Biochemist: How does this 111-residue minibinder sit on its target, the zebrafish 8-oxo-dGDP phosphatase NUDT18?

The target sequence is: MDSQSSILEENLEKILRGEGLEFDSVAEQVDPVTLRKNVCYIVGAVIFNSKEEVLMVQEAKRECYGRWYLPAGRMEECESILEALQREVREEAGIDCQPITLLLVQEQGPRWVRFIFLAEETGGSLKTTAEADDESLQAHWWDRKSPLPLRAHDILSLIDAGLKYRRNPWFPVTQPVDFPCHVVCQRLFLTFISSRADADDRLWLLMSNNNTSHHPRLPIVVSFRTYISKAVSKLIEDCMPSSYISVHIRGILGVQHNGRIPGKTDGICFNTLVLLENTEEGAEIGSPPSLETDCYRWQEVTNQGLKAKIIERIKDGSVLPFQSL

The starting binder is: SEKVRITIIVEGSPEEIREFLKRVEEIADGLPLWYVMIRSGNLVYIEIRGDPEEVAKLALEILRIAAELGLKVEVEIEVDDPEKALEIAKEAIELAKKHGIDEVEIHIRVE

The predicted pose of the binder on its target:
């Protein structure tokens, strides 16, 4: 009993720090995803020099020829996400870089996921027009004010997020960690907070009862075709089908990916912070919704330090943004 | 025999989304339907399941609210009765035209 509670608390701490956990198996066999078949992952970099100018590349592709954008490209077989970032920056801009943190994960389902990083220059030299190829025509440091024909204006908010994070980080450094995964999924840090006017908040986590390994596990929801964030609805239907439920996906606590075995480890696990919103107004203590299956249970977090950390992350929104487009 | 599932996906500004959710909660309150709302950034997914007549009625009211607020809308209809799906899709198109909505995506899956 105490050893199971200690293991759970250690695992929750690891997830909160972005360290990840070995991927838990799903209840039923699901076919592995394959890069370039049913998933497409894109990396992009926000890199500043000492003048706070941002690294830009001039596109060589026909559709946007001569237009400027952030260094970005599709992940290739047998790469980690970080390796893909460094390769794309080198190929398109001639710059070596060190990733600092993810700034944003964007998604339109498993067939389009984009990882935007803040990174720093560590070497190399800007690609010149003499070095132009199919990857890019050249690279340039942009002062963010001079006229520059952009491929698209979506990057302006990404650059701004990078500047804000450099000056005042609002979530812990979050980088992909090296854990294999065969599907695109979320591991849900699904929370319910009950509040009373004259008492401390109570915190509940939804836990899986289908544990075949060694400890209680957080639920996993698999994504197939539609928005990755939407997959939470399947779990809600399975365990709370008679209830009116509102959930808020706060963001990402961590990203797990390995990519080493094409067609077997091409998946990604997003550890996501999710709040089940309390609809009781002015109520004394609310309890979490009743579960209509024995596959899950509510686990109260009674460790005061851990509870405080989790509630703070929820209330402050101190998490990597997860943006569905 | 009557598995109607409708997912309405709306996108808008934070202020538009707040008003949308408020109006949806007012019309959904007390209805005998399964209903889940998922907020993620500027998107809201509303998934409805239940009696086909009631699901269709609620879905069309939600679409009306989205249209009145000028929100971007995507609709996914999962049914075992394609005639019901077509009825809902036709009403959605008419609402979109009435309110000058530029883009509505409708996906129908028959099971």
């Amino acid at each position: 009993m105490d050893s199971q509670s200690s293991i759970l608390e250690e695992n929750l701490e690891k997830i909160l720090r972005g360290e990840g956990l070995e991927f838990d198996s799903v209840a039923e066999q699901v076919d592995p995803v394959t890069l370039r078949k049913n998933v497409c992952y894109i990396v992009g970099a926000v890199i500043f020099n000492s003048k706070e100018e941002v690294l830009m590349v001039q596109e060589a592709k026909r559709e946007c020829y001569g237009r400027w954008y952030l260094p970005a490209g599709r992940m290739e077989e047998c790469e980690s996400i970080l390796e893909a970032l460094q390769r794309e920056v080198r190929e398109e801009a001639g710059i070596d870089c060190q990733p600092i943190t993810l700034l944003l994960v964007q998604e339109q389902g498993p067939r389009w996921v984009r990882f935007i990083f803040l990174a720093e220059e560590t070497g190399g030299s800007l690609k010149t027009t003499a070095e132009a190829d199919d990857e890019s025509l050249q690279a340039h440091w942009w002062d963010r004010k001079s006229p520059l024909p952009l491929r698209a204006h979506d990057i302006l908010s990404l650059i701004d997020a990078g500047l804000k994070y450099r000056r005042n980080p609002w979530f812990p450094v979050t980088q992909p960690v090296d854990f294999p995964c065969h599907v695109v999924c979320q591991r849900l840090f699904l929370t319910f907070i009950s509040s009373r006017a004259d008492a401390d908040d109570r915190l509940w986590l939804l836990m899986s009862n289908n544990n075949t390994s060694h400890h209680p596990r957080l639920p996993i929801v698999v994504s197939f075709r539609t928005y990755i964030s939407k997959a939470v609805s399947k779990l809600i239907e399975d365990c709370m089908p008679s209830s009116y439920i509102s959930v808020h996906i706060r963001g990402i606590l961590g990203v797990q990916h390995n990519g080493r075995i094409p067609g077997k480890t091409d998946g990604i696990c997003f550890n996501t912070l999710v709040l089940l919103e309390n609809t009781e107004e002015g109520a004394e203590i609310g309890s979490p919704p009743s579960l209509e299956t024995d596959c899950y249970r509510w686990q109260e977090v009674t460790n005061q330090g851990l509870k405080a950390k989790i509630i703070e992350r929820i209330k402050d929104g101190s998490v990597l943004p997860f943006q569905s487009l | 025999s009557e598995k109607v599932r409708i997912t309405i996906i709306v996108e808008g500004s934070p202020e538009e989304i707040r008003e949308f959710l408020k109006r949806v909660e007012e019309i959904a309150d007390g209805l005998p339907l399964w209903y889940v709302m998922i907020r993620s950034g500027n998107l809201v997914y509303i998934e409805i399941r239940g009696d086909p007549e009631e699901v269709a009625k609620l879905a069309l009211e939600i679409l009306r609210i989205a249209a009145e607020l000028g929100l971007k809308v995507e609709v996914e209809i999962e049914v075992d009765d394609p005639e019901k799906a077509l009825e809902i899709a036709k009403e959605a198109i008419e609402l979109a035209k009435k309110h000058g909505i530029d883009e509505v995506e409708i996906h129908i899956r028959v099971e």

Structural biologist: Its second strand pairs with a target strand, with binder Met37 and Arg39 making backbone hydrogen bonds to target Ile245, Val247 and Ile249. Binder Trp34, Val36, Ile38 and Tyr45 cover the neighboring target helix, from Ser229 to Glu237, while binder Arg5 and Arg49 form salt bridges with Glu237. All structures and binding effects here are computed, not measured.

Biochemist: With that as the baseline, what do Met37Gln and Tyr45Trp do to the binder?

Structural biologist: Predicted binding is stronger, and this becomes the baseline. Gln37 keeps the strand pairing and adds hydrogen bonds to target Tyr244 and Ser246. Trp45 gives up tyrosine's hydrogen bonds to target Ser229 and Ser324 but lies against both, as well as Tyr227 and Lys230. An amide plausibly suits the hydroxyls at one site and a broad ring the other, though their contributions cannot be separated.

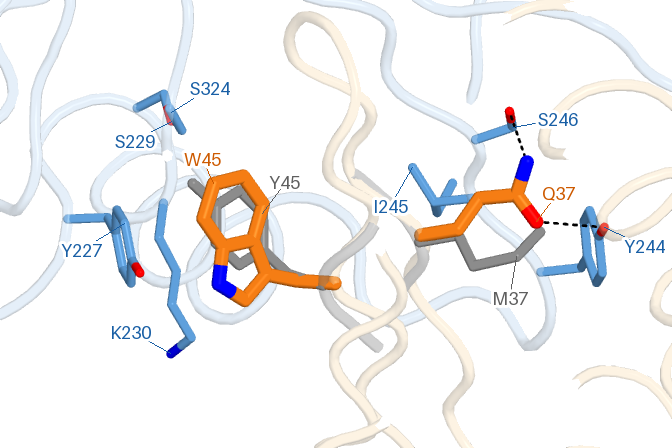
Met37Gln and Tyr45Trp, with old side chains gray, new ones orange, and target residues including Tyr227, Tyr244 and Ser246 blue. The close-ups each come from a single predicted structure, whose polar contacts are dashed; a bond that most other predictions lack is treated as absent in the text.

Biochemist: What about Trp34Phe with Trp45Tyr?

Structural biologist: A large predicted loss, with no reliable placement of the binder. In the baseline, Trp34 rests on target Glu237 and Pro241, and Trp45 covers the helix's other end. Shrinking both rings may remove too much packing.

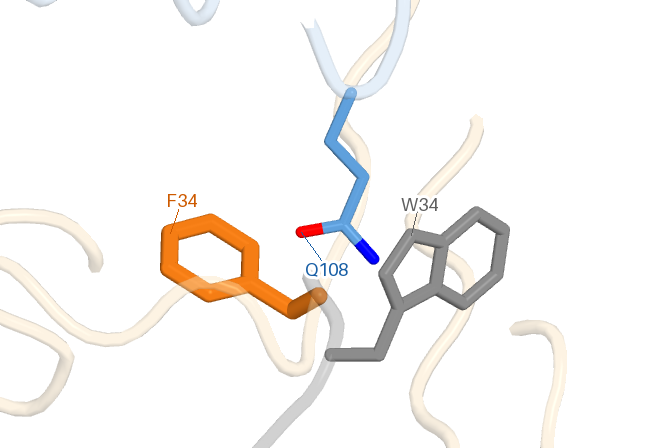
Trp34Phe near target Gln108, with the baseline overlaid on the variant's pose.

Biochemist: And Ile38Leu with Trp45Tyr?

Structural biologist: Predicted binding is much weaker, and the binding mode is uncertain. Binder Ile38 normally fits against target Val232, Ser233 and Ile249. Leucine branches differently and favors strands less, but the smaller ring at 45 could also be responsible.

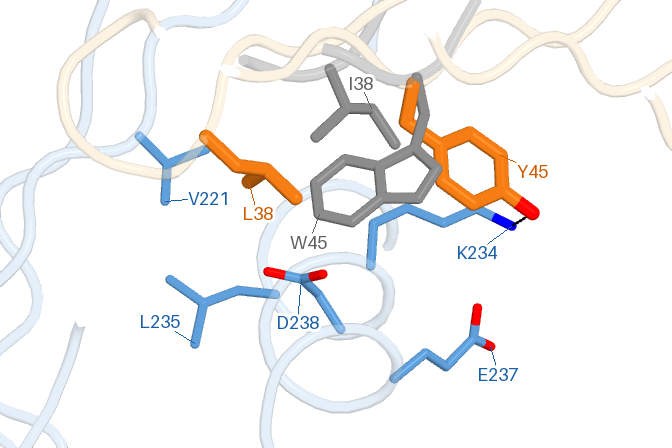
Ile38Leu and Trp45Tyr in overlay, with target Lys234, Leu235 and Asp238.

Biochemist: How does Tyr35Pro with Arg49Met fare?

Structural biologist: It is predicted to be strongly deleterious, leaving no trustworthy pose. Binder Tyr35 touches target Tyr244 and shares a backbone hydrogen bond with Ile245. Proline lacks an amide hydrogen and tends to distort strands, while methionine cannot replace Arg49's salt bridge to target Glu237. Either could matter.

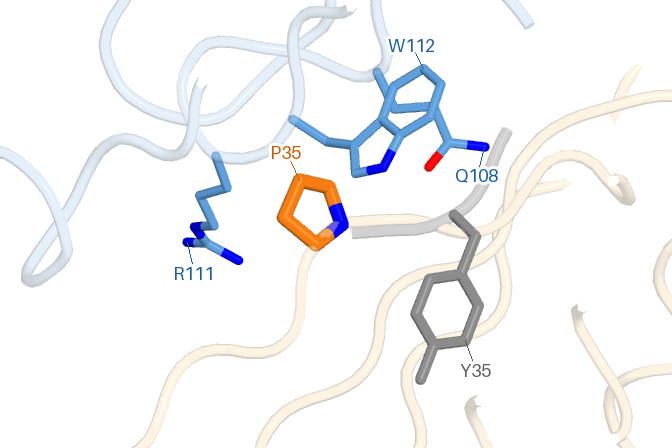
Tyr35Pro in overlay, with target Gln108, Arg111 and Trp112.

Biochemist: What happens with Leu43Ile and Arg49Lys?

Structural biologist: There is a slight predicted gain, so both are carried forward. Ile43 stays against target Ser324 and Leu325 but loses leucine's contact with Tyr227, and Lys49 preserves the bridge to target Glu237. These contacts do not explain the gain.

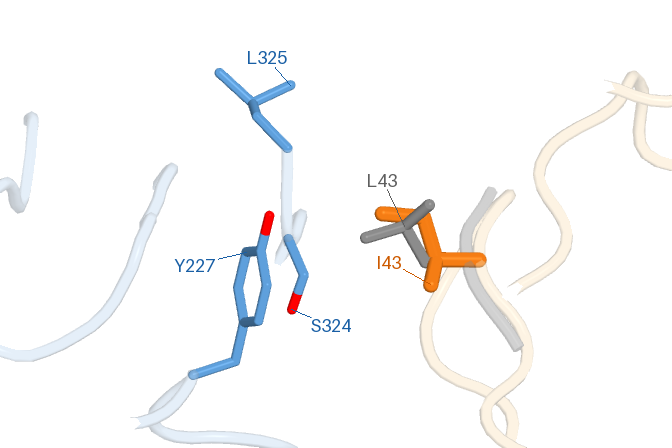
Leu43Ile beside target Tyr227, Ser324 and Leu325.

Biochemist: And Tyr35Thr with Val36Trp?

Structural biologist: Predicted binding is far weaker than the new baseline's, and the model cannot place the binder confidently. Binder Val36 sits against target Ile236, where tryptophan may be too bulky. Threonine also removes the ring lying on target Tyr244, so crowding is only one possible cause.

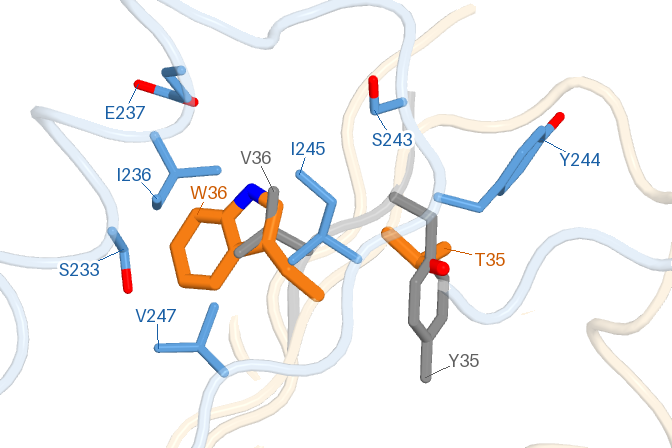
Tyr35Thr and Val36Trp with target Ile236, Tyr244 and Ile245.

Biochemist: What does Trp34Ile do alone?

Structural biologist: It gives a large predicted loss, with no dependable pose. This isolates position 34: the indole's broad surface against target Glu237 and Pro241 seems to be something a short, branched side chain cannot supply.

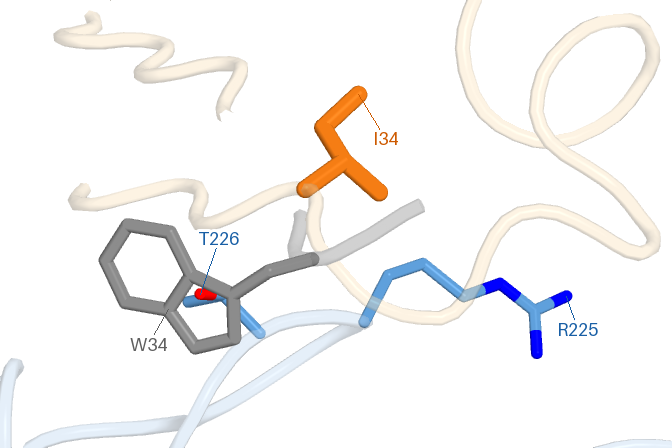
Trp34Ile in overlay, with target Arg225 and Thr226.

Biochemist: How about Tyr35Ala with Gln37His?

Structural biologist: That pair is predicted to be highly deleterious, and its placement is unresolved. Alanine offers target Tyr244 little to rest on, and a rigid histidine ring may not reproduce Gln37's hydrogen bond to target Ser246. Neither can be blamed individually.

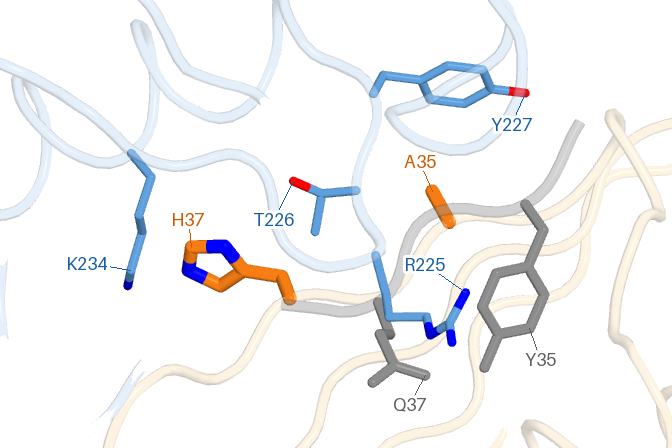
Tyr35Ala and Gln37His in overlay, with target Arg225, Tyr227 and Lys234.

Biochemist: And Tyr35Trp with Gln37Thr?

Structural biologist: The variant is predicted to be about neutral, so the baseline stays. Trp35 keeps the contact with target Tyr244, and Thr37 hydrogen-bonds to that tyrosine in place of Ser246. Both preserve the backbone pairing, suggesting some freedom in side chains as long as the strand and its packing survive.

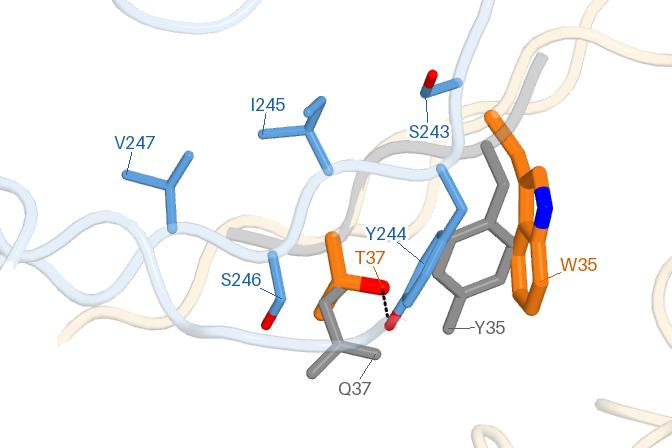
Tyr35Trp and Gln37Thr along target Ser243 to Val247.

Biochemist: What about Trp45Arg with Lys49Arg?

Structural biologist: Predicted binding is much weaker, with no convincing pose. Arg49 already bridges to target Glu237 in earlier baselines, so suspicion falls on Arg45. It removes the indole from target Tyr227 and could bring positive charge close to target Lys230.

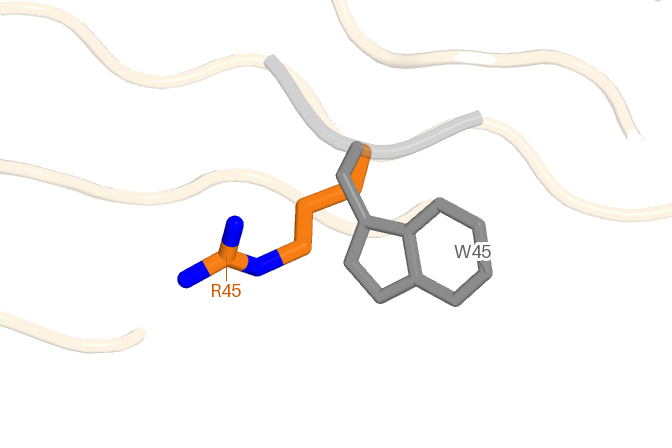
Trp45Arg in overlay, with no target residue close enough to draw.

Biochemist: What do Asp29Arg and Tyr35Val do?

Structural biologist: Together they are predicted to be beneficial, and both join the baseline. Val35 retains tyrosine's packing on target Tyr244 and its backbone bond to Ile245, so a ring is unnecessary here. Arg29, like the aspartate, only grazes target Thr279 and Glu280. Nearby, binder Trp34 gains contact with target Ile236, while binder Ile38 and Ser40 lose target Ile249. Valine's strand preference or arginine's charge near an acidic loop might help, but neither is isolated.

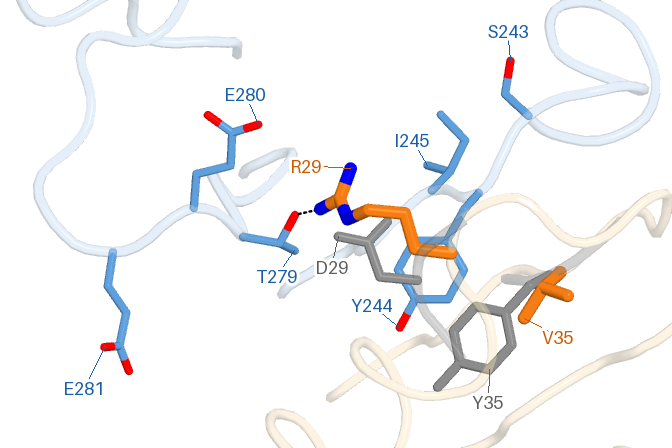
Asp29Arg and Tyr35Val with target Tyr244, Ile245, Thr279 and Glu280.

Biochemist: And Glu25Asn with Trp34Leu?

Structural biologist: Predicted binding is weaker. In this baseline, Trp34 contacts target Ile236 and Glu237 and hydrogen-bonds to the Met240 backbone, whereas Leu34 keeps only Glu237. Asn25, on the binder's first helix, gains a hydrogen bond to target Tyr244 but loses Thr279. Losing the indole is a plausible cause, though both mutations may contribute.

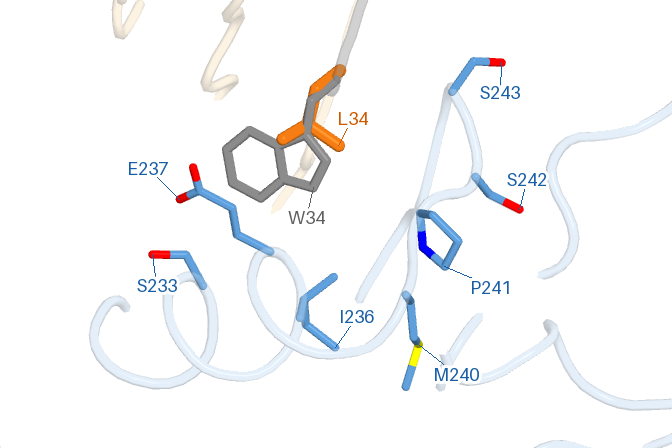
Trp34Leu beside target Ile236, Glu237 and Met240.

Biochemist: How does Lys22Arg with Trp34Asn compare?

Structural biologist: It also brings a predicted loss. Neither side chain at binder position 22 makes a lasting target contact. Asn34 gives up tryptophan's contacts and merely brushes target Pro241 to Ser243, which points to position 34 again.

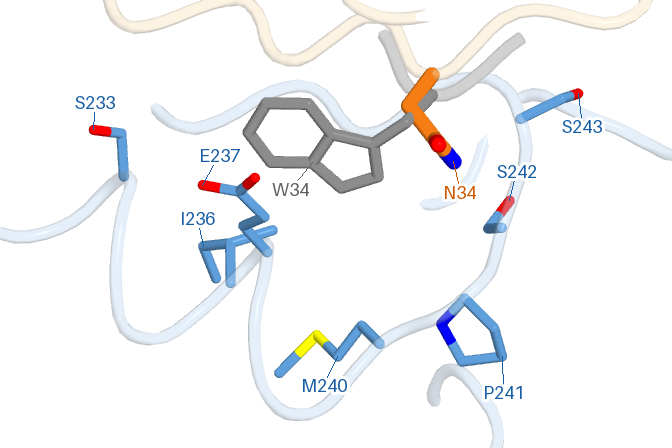
Trp34Asn with target Ile236, Glu237 and Met240 to Ser243.

Biochemist: What does Glu25His do?

Structural biologist: Predicted binding is essentially unchanged, and Glu25 stays. Histidine lies against target Tyr244 and Thr279 just as glutamate does, suggesting that negative charge is not essential there.

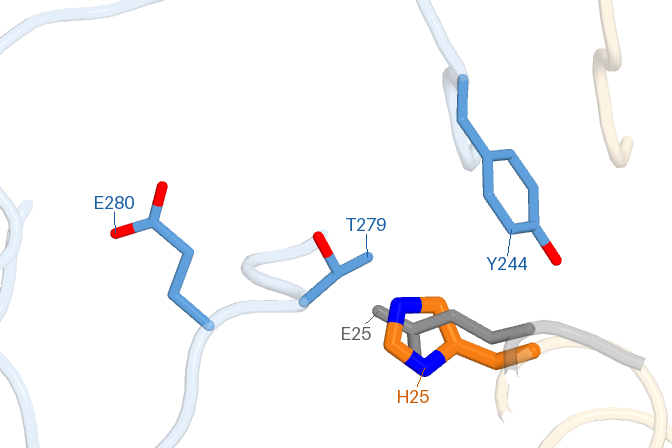
Glu25His beside target Tyr244, Thr279 and Glu280.

Biochemist: Which design comes out best overall?

Structural biologist: The one carrying Asp29Arg, Tyr35Val, Met37Gln, Leu43Ile, Tyr45Trp and Arg49Lys. Its predicted binding is far stronger than the starting design's, and its interface is modelled with confidence.

Its sequence is: SEKVRITIIVEGSPEEIREFLKRVEEIARGLPLWVVQIRSGNIVWIEIKGDPEEVAKLALEILRIAAELGLKVEVEIEVDDPEKALEIAKEAIELAKKHGIDEVEIHIRVE

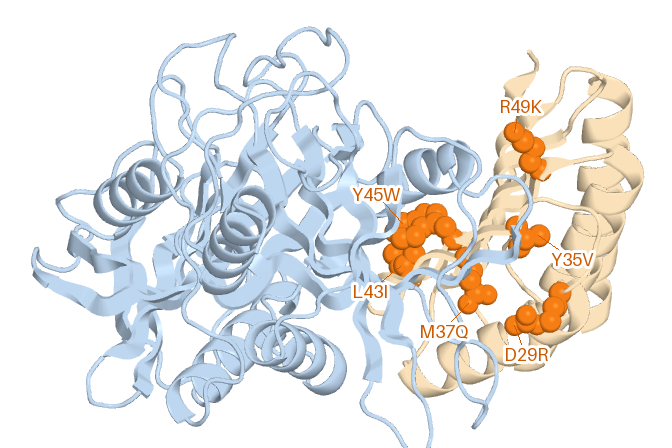
The whole final complex, with the target pale blue, the binder pale orange, and side chains that differ from the start as orange spheres.

Biochemist: So what does this target want from a binder?

Structural biologist: The predictions favor a strand whose positions 35, 37 and 39 pair with the backbone of target Ile245, Val247 and Ile249. Valine or an aromatic residue at 35 can pack on target Tyr244, and glutamine at 37, or perhaps threonine, can reach the nearby hydroxyls. Facing the target helix, they favor compact, branched Val36 and Ile38, flanked by tryptophans at 34 and 45. The evidence is clearest for Trp34, since every variant replacing it is predicted to bind more weakly. Around that core, binder Ile43 meets target Leu325, binder Arg5 and Lys49 pair with target Glu237, and binder Glu47 pairs with target Lys230.

The predictions argue against smaller residues at 34. More tentatively, because these mutations come in pairs, they also disfavor proline, alanine or threonine at 35, bulk at 36, histidine at 37, leucine at 38, and arginine or a return to tyrosine at 45.